# Designing a minibinder against a Lysobacter DUF4019 protein

The target is a DUF4019 domain-containing protein from Lysobacter.

Target sequence: MPGMNISHDAVPHVAALIRAAFRLLEEIDNGRMLDIWERASESARRMVPPQEVATAIVPFRESQGALVSRDWVGARRDPAEPQYLRLTFQSRFAGWVGEEMVTLEQEADGIWRLAGYGVLPADALDA

Starting binder: MRKRRRRYRLLLGGISDEEFEEMLERIRRIAEELSKRGKVTVTIRKLGPNIYFIEIELEEDED

This is the structural model for those sequences.
């Protein structure tokens, strides 16, 4: 399982979480961000109501254009907040490259749910 | 003379205040690089204890 030991004492079964994040990203690519947000973590949904997702994230993702390729490049988990895992991808869209970030939150039932999404420009950071 | 706007948005969950300070420095550097190409606007909203919304907008001439 590639990349499973990138951070010692990180989230167990990180490979499964990476695969889950790829599935979430596929849904986002297909315009289903609102559908998956209904199953986001409770805290994320409370802080970011569907109206804000519809206004801020859905049109933004649509404006990025079609995905060309996506590679997982990193995972970060702060031991002080172990319920969160931030997964980072290098994502190539038509005409530009972005750093996509997916945050997962493990809720009290033990299930990891979506808690954040976004893209920063990768090409603007040469140095 | 036409203007083109590019927006980059990040709903950043699960981030401590300390990690967010690191992200702010990264965002400042991104904005500095983009400002070489046009007008840059950065908007940051703290939505809760561990969640932020960030937008970077670049407005540039198409030609």
């Amino acid at each position: 399982m590639p990349g499973m030991n990138i951070s010692h004492d990180a989230v167990p079964h990180v490979a499964a979480l990476i695969r889950a994040a790829f599935r979430l990203l596929e849904e986002i690519d297909n315009g289903r961000m609102l559908d998956i947000w209904e199953r986001a973590s409770e805290s994320a949904r409370r802080m970011v109501p569907p109206q804000e997702v519809a206004t801020a994230i859905v049109p933004f993702r649509e404006s990025q254009g079609a995905l060309v390729s996506r590679d997982w490049v990193g995972a970060r988990r702060d031991p002080a907040e172990p319920q969160y895992l931030r997964l980072t991808f290098q994502s190539r869209f038509a005409g530009w490259v972005g750093e996509e970030m997916v945050t997962l939150e493990q809720e009290a039932d033990g299930i990891w749910r979506l808690a954040g999404y976004g893209v920063l420009p990768a090409d603007a950071l040469d140095a | 003379m036409r203007k083109r706007r590019r927006r980059y948005r990040l709903l950043l969950g699960g981030i401590s205040d300390e990690e967010f300070e690191e992200m702010l420095e990264r965002i400042r550097r991104i904005a500095e690089e983009l400002s070489k190409r046009g007008k840059v606007t950065v908007t940051i909203r703290k939505l809760g204890p561990n969640i932020y919304f960030i937008e970077i907008e670049l407005e540039e001439d198409e030609d």

All structures and binding outcomes here come from computation rather than measurement.

## R9S and L47E

The binder's Arg9 lies against target Phe60 and hydrogen-bonds to the backbones of Ala56 and Val119, while its Leu47 grazes target Met47, Val48 and Glu52. What happens with serine and glutamate in their places?

The mutant scores below the starting design and has no reliable pose. Serine may cover Phe60 poorly, or glutamate may repel Glu52, but the two effects cannot be separated.

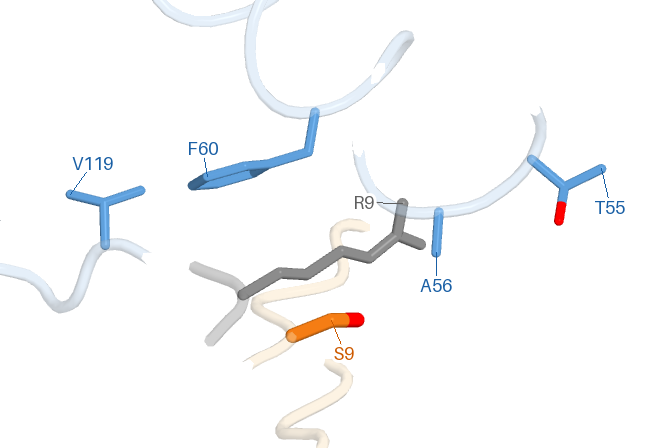
R9S near target Ala56, Phe60 and Val119, with the old side chain gray, the new one orange and target residues blue. Dashes in these pictures mark polar contacts in a single prediction; the text goes by what most predictions agree on, which may be fewer bonds.

## E22Q and I30W

On the binder's helix, Glu22 forms a salt bridge with target Arg76, and Ile30 meets target Leu120, Pro121 and Leu125. How does trading a charge for an amide and adding a large ring affect the complex?

The pair is predicted to be deleterious, leaving the binder's placement uncertain. Crowding by tryptophan is one possibility, though neither substitution is isolated.

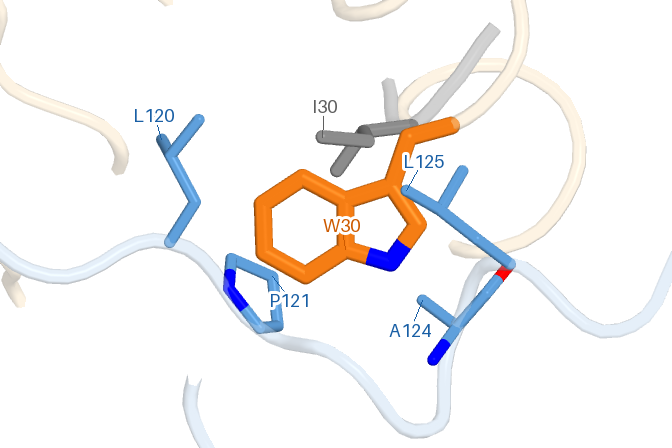
I30W, overlaid on the earlier design's pose, near target Leu120, Pro121 and Leu125.

## L47V

The binder's Leu47 only brushes target Met47, Val48 and Glu52. Does shortening it to valine matter?

This mutant underperforms in silico, again without a dependable pose. Such faint contacts hardly explain the loss; the starting complex may simply be easy to upset.

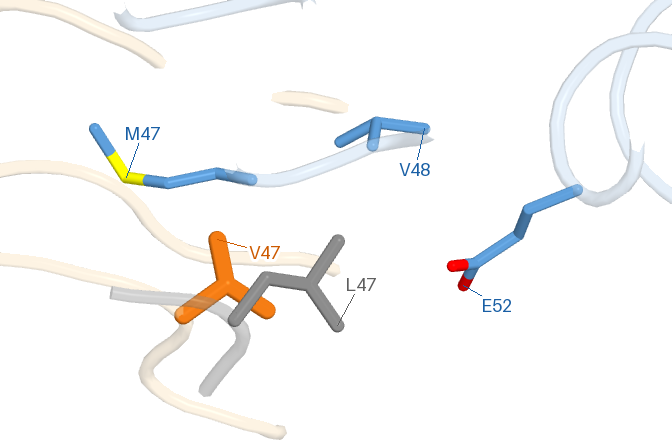
L47V beside target Met47, Val48 and Glu52.

## R7L and L11Q

The binder's Arg7 hydrogen-bonds through its backbone to target Gln64. Its Leu11 rests on target Trp37 and Val48 and pairs backbones with Tyr117. What do leucine and glutamine do here?

Together they are expected to reduce affinity, and no convincing pose emerges. A polar amide plausibly suits Leu11's greasy surroundings poorly, but R7L may contribute.

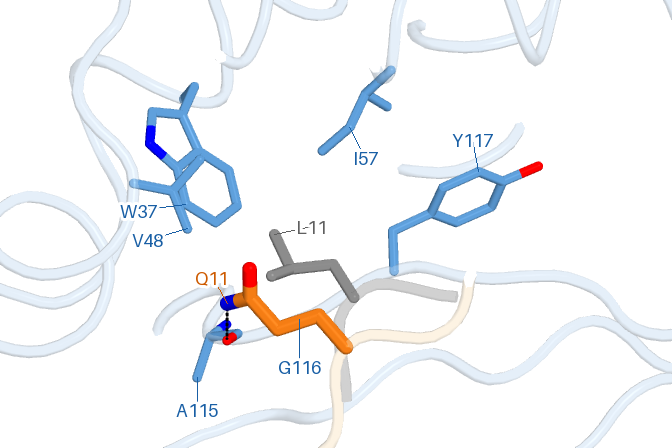
L11Q near target Trp37, Val48 and Tyr117.

## I51F

Ile51, on the binder's third strand, contacts target Met47. What does an aromatic ring do in its place?

The modelled interaction gets much stronger, and this mutant becomes the current lead. Phe51 keeps Met47 and also reaches target Ser43, Ala44 and Ala115. Their small side chains probably leave a hollow that the ring fills better than isoleucine.

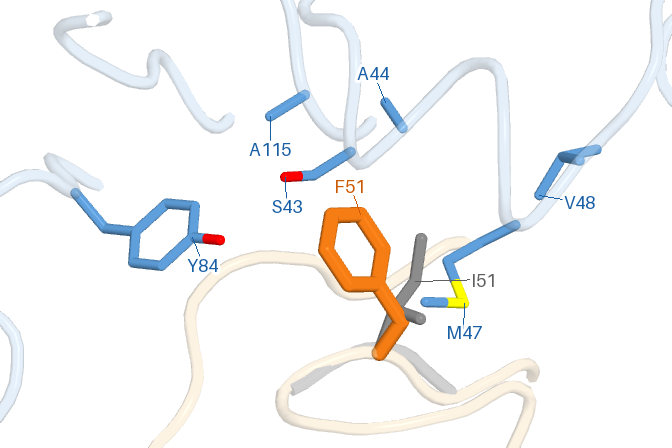
I51F among target Ser43, Ala44, Met47 and Ala115.

## L10F

The binder's Leu10 sits against target Met101, Gly118 and Leu120. How does the same ring fare here?

It scores far below the current lead. Phe10 shifts toward target Val119, Leu120 and Pro121, and binder Arg9 loses its backbone bond to Val119. The ring seems too bulky for leucine's niche, disturbing the pairing between binder and target strands.

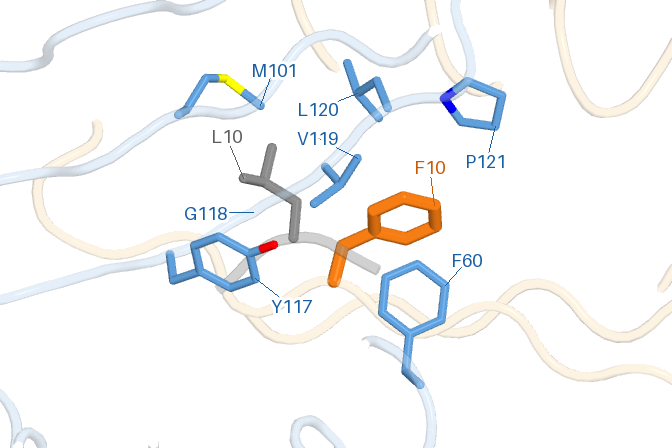
L10F near target Met101, Gly118, Val119, Leu120 and Pro121.

## E19A

The binder's Glu19 makes salt bridges with target Arg76 and Arg86, close to the negatively charged Asp78. What is this side chain worth?

Replacing it is predicted to be neutral, so the lead stands. Ala19 merely skims Asp78. Relief from repulsion may offset the lost bridges, or they may contribute little.

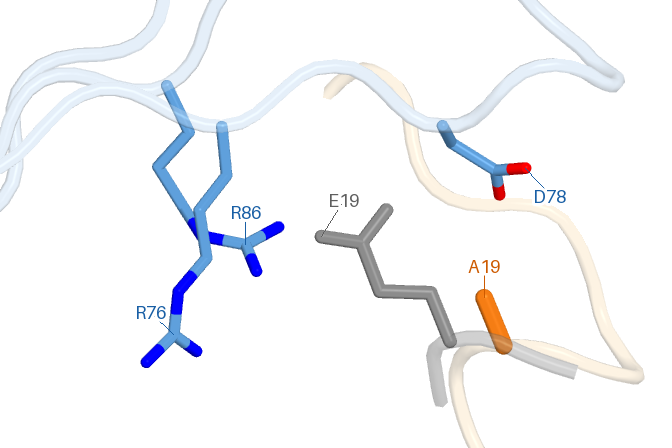
E19A facing target Arg76, Asp78 and Arg86.

## E22R

The binder's Glu22 also pairs with target Arg76. What follows from reversing its charge?

The mutant scores about level with the current lead and is not kept. Arg22 now puts a positive charge near Arg76, so the bridge looks dispensable in this design, perhaps because water screens the charges.

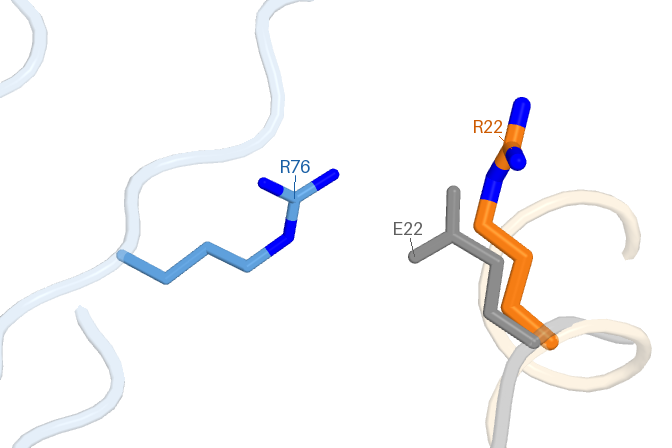
E22R opposite target Arg76.

## F51A

The binder's Phe51 spans target Ser43, Ala44, Met47 and Ala115. What if only a methyl group remains?

This is expected to reduce affinity sharply. Ala51 retains only Met47. Alanine, isoleucine and phenylalanine together suggest that filling this hollow is what counts.

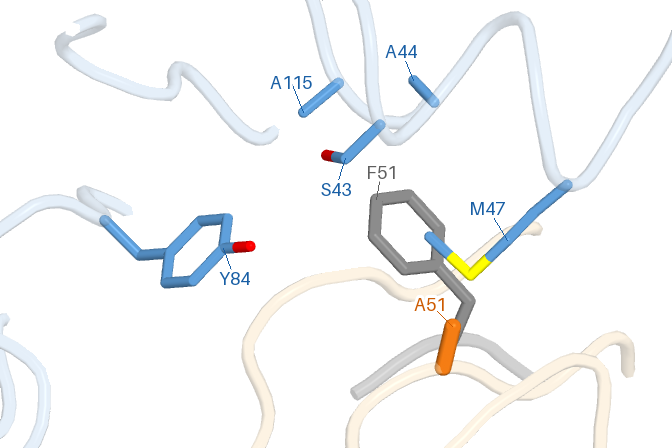
F51A near target Ser43, Ala44, Met47 and Ala115.

## I30M

In the current lead, Ile30 leans on target Leu120 and Pro121. Does flexible methionine change anything?

The modelled interaction is essentially unchanged, and isoleucine stays. Met30 touches the same residues, suggesting that either medium-sized hydrophobic side chain will serve.

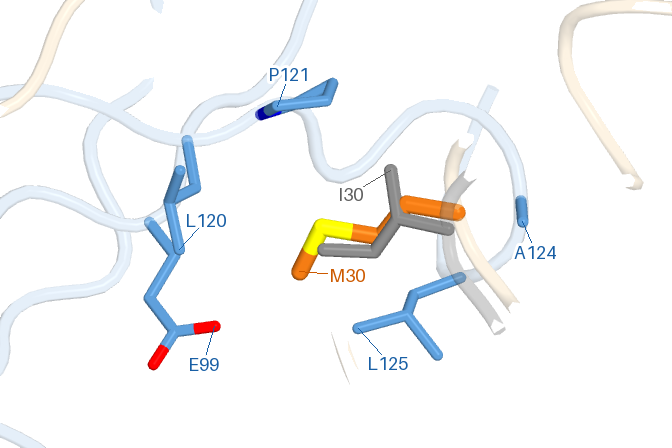
I30M against target Leu120 and Pro121.

## N50R

Asn50, in a binder loop, hydrogen-bonds to target Glu81 and touches Tyr84. What does a positive charge bring?

The substitution is predicted to be neutral and is left behind. Arg50 forms a salt bridge with Glu81 but gives up Tyr84, apparently an even trade.

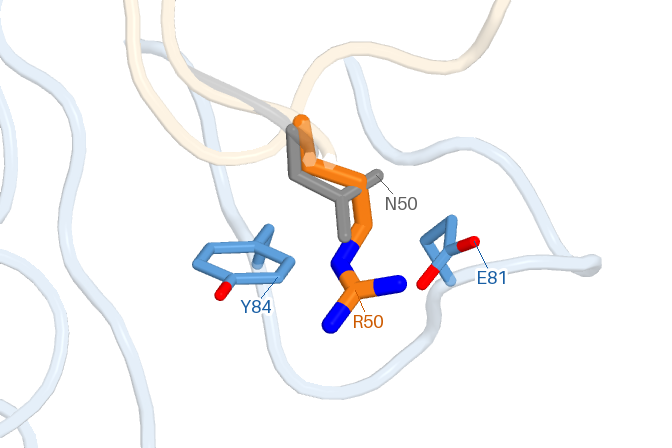
N50R beside target Glu81 and Tyr84.

## Y8W and R9L

The binder's Tyr8 contacts target Trp96, Leu120 and Pro121. Its Arg9 covers target Phe60 and bonds to the backbones of Ala56 and Val119. How do tryptophan and leucine compare?

The mutant outperforms the current lead in silico, and both substitutions are carried forward. Trp8 adds contact with Val119, while Leu9 rests on Ala56 and Phe60 and keeps the Val119 backbone bond. Broader nonpolar contact is the likely reason, although neither change can take sole credit.

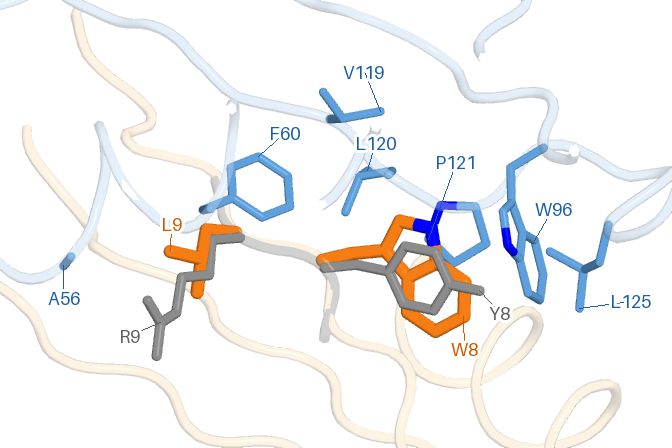
Y8W and R9L near target Ala56, Phe60, Trp96, Val119, Leu120 and Pro121.

## I56L

The binder's Ile56 lies just within reach of target Leu120 and Pro121. Does moving its branch point matter?

The mutant scores much the same, so the lead is unchanged. Leu56 is equally distant, which probably leaves little to gain or lose.

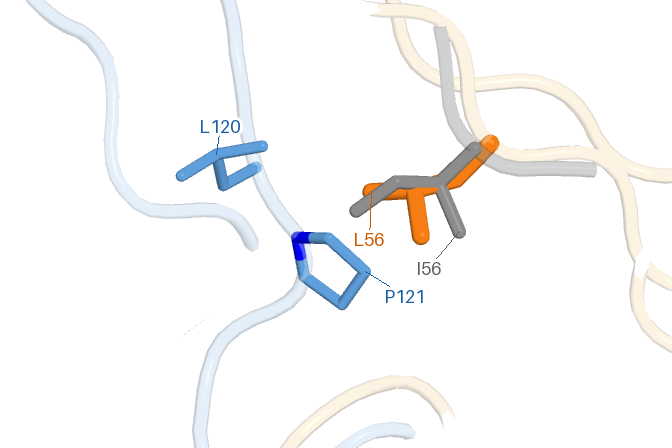
I56L near target Leu120 and Pro121.

## L12Y

The binder's Leu12 lies along target Arg86. What happens with a ring that can hydrogen-bond?

The modelled interaction gets weaker. Tyr12 does bond to Arg86 and reaches target Met101, while binder Asn50 loses contact with target Glu81. These contacts offer no clear explanation, and more of them need not mean a better fit.

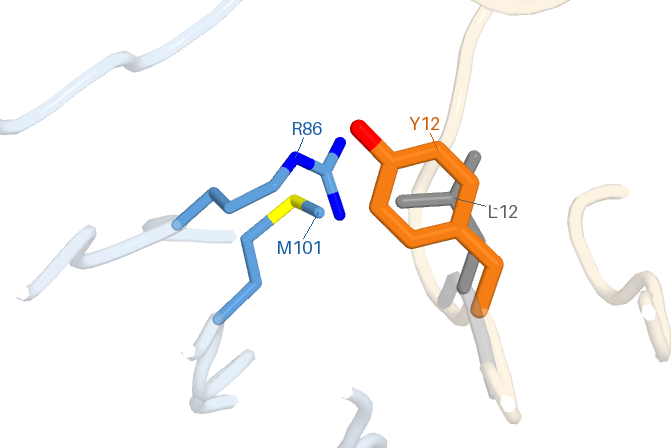
L12Y beside target Arg86 and Met101.

## G13P

Gly13, at the end of the binder's first strand, makes a backbone hydrogen bond to target Thr103. How does rigid proline behave there?

It is expected to enhance affinity, and the mutant becomes the current lead. Pro13 nestles against target Tyr84, Thr103, Ala115 and Gly116, and the backbones of binder Pro13 and Gly14 bond to target Arg86. Filling space and stiffening the chain may outweigh the lost Thr103 bond and some lost Phe51 contacts.

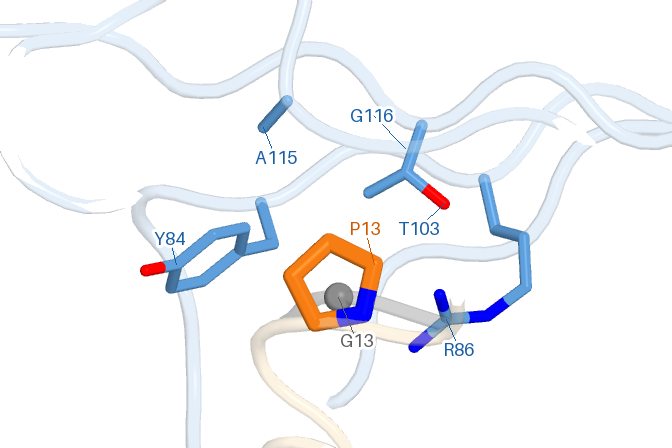
G13P among target Tyr84, Arg86, Thr103, Ala115 and Gly116.

## R29G

Arg29, in the binder's helix, has no lasting contact with the target. What does removing its side chain do?

The change is predicted to be neutral and is not adopted. Gly29 also stays clear of the target, and glycine's tendency to destabilize helices has no evident effect here.

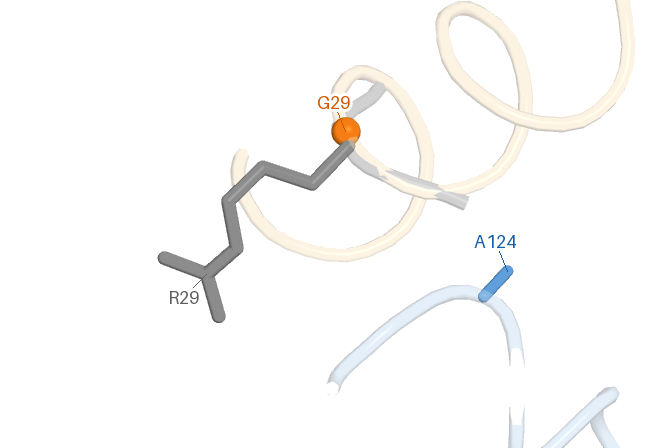
R29G near target Ala124.

## W8L

The binder's Trp8 spreads over target Trp96, Val119, Leu120 and Pro121. How does a smaller hydrophobic residue compare?

It underperforms badly in silico. Leu8 keeps Trp96 and Pro121 and picks up target Phe60, but loses Val119 and Leu120. This patch appears to need a broad ring, beyond hydrophobicity alone.

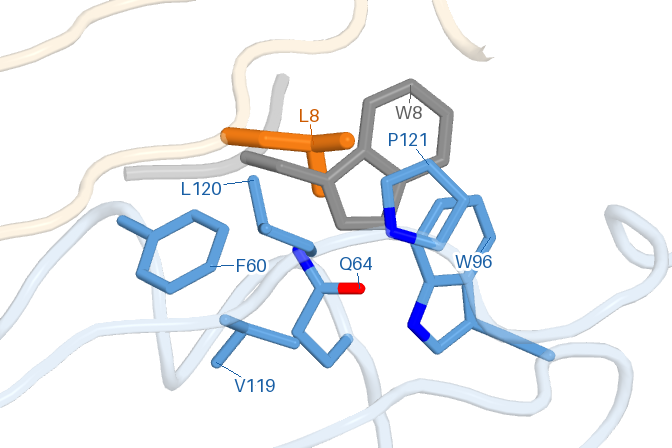
W8L near target Phe60, Trp96, Val119, Leu120 and Pro121.

## L11Y

The binder's Leu11 contacts target Trp37, Val48 and Gly116 and pairs backbones with Tyr117. What does tyrosine make of this site?

It scores about even with the current lead, so leucine remains. Tyr11 keeps Val48 and the backbone pairing and reaches target Ile57, but leaves Trp37, and the binder's backbone bonds to target Arg86 disappear. Gains and losses may cancel.

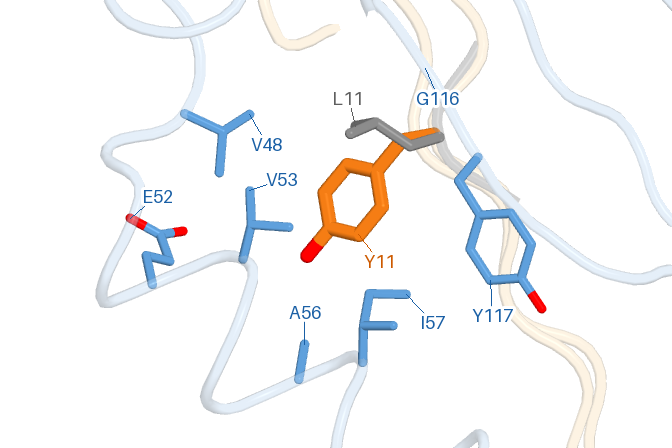
L11Y near target Val48, Ile57, Gly116 and Tyr117.

## What this target wants from a binder

The best design carries Y8W, R9L, G13P and I51F. It scores far above the start, and its interface is predicted with confidence.

Final binder: MRKRRRRWLLLLPGISDEEFEEMLERIRRIAEELSKRGKVTVTIRKLGPNFYFIEIELEEDED

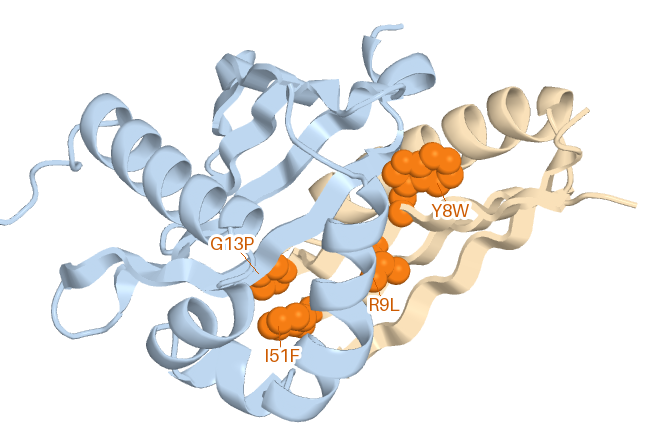
The final complex, with the target pale blue, the binder pale orange and side chains that differ from the start as orange spheres.

The predictions favor a binder strand that pairs with target Tyr117 and Val119 through the backbones of positions 11 and 9, supported by well-fitted nonpolar side chains. Along that strand, they favor tryptophan at 8 against target Trp96 and Pro121, leucine at 10 and 12, leucine or tyrosine at 11, and proline at 13. Leucine at 9 suits target Phe60, though it was only tried alongside Trp8. On the binder's third strand, they strongly favor phenylalanine at 51, beside target Ala44 and Met47.

The clearest things to avoid are shrinking binder positions 8 or 51 and putting phenylalanine at 10; tyrosine at 12 is also disfavored. Single changes to charge at 19, 22, 29 and 50 make little predicted difference, so shape and nonpolar fit appear to matter more here than salt bridges.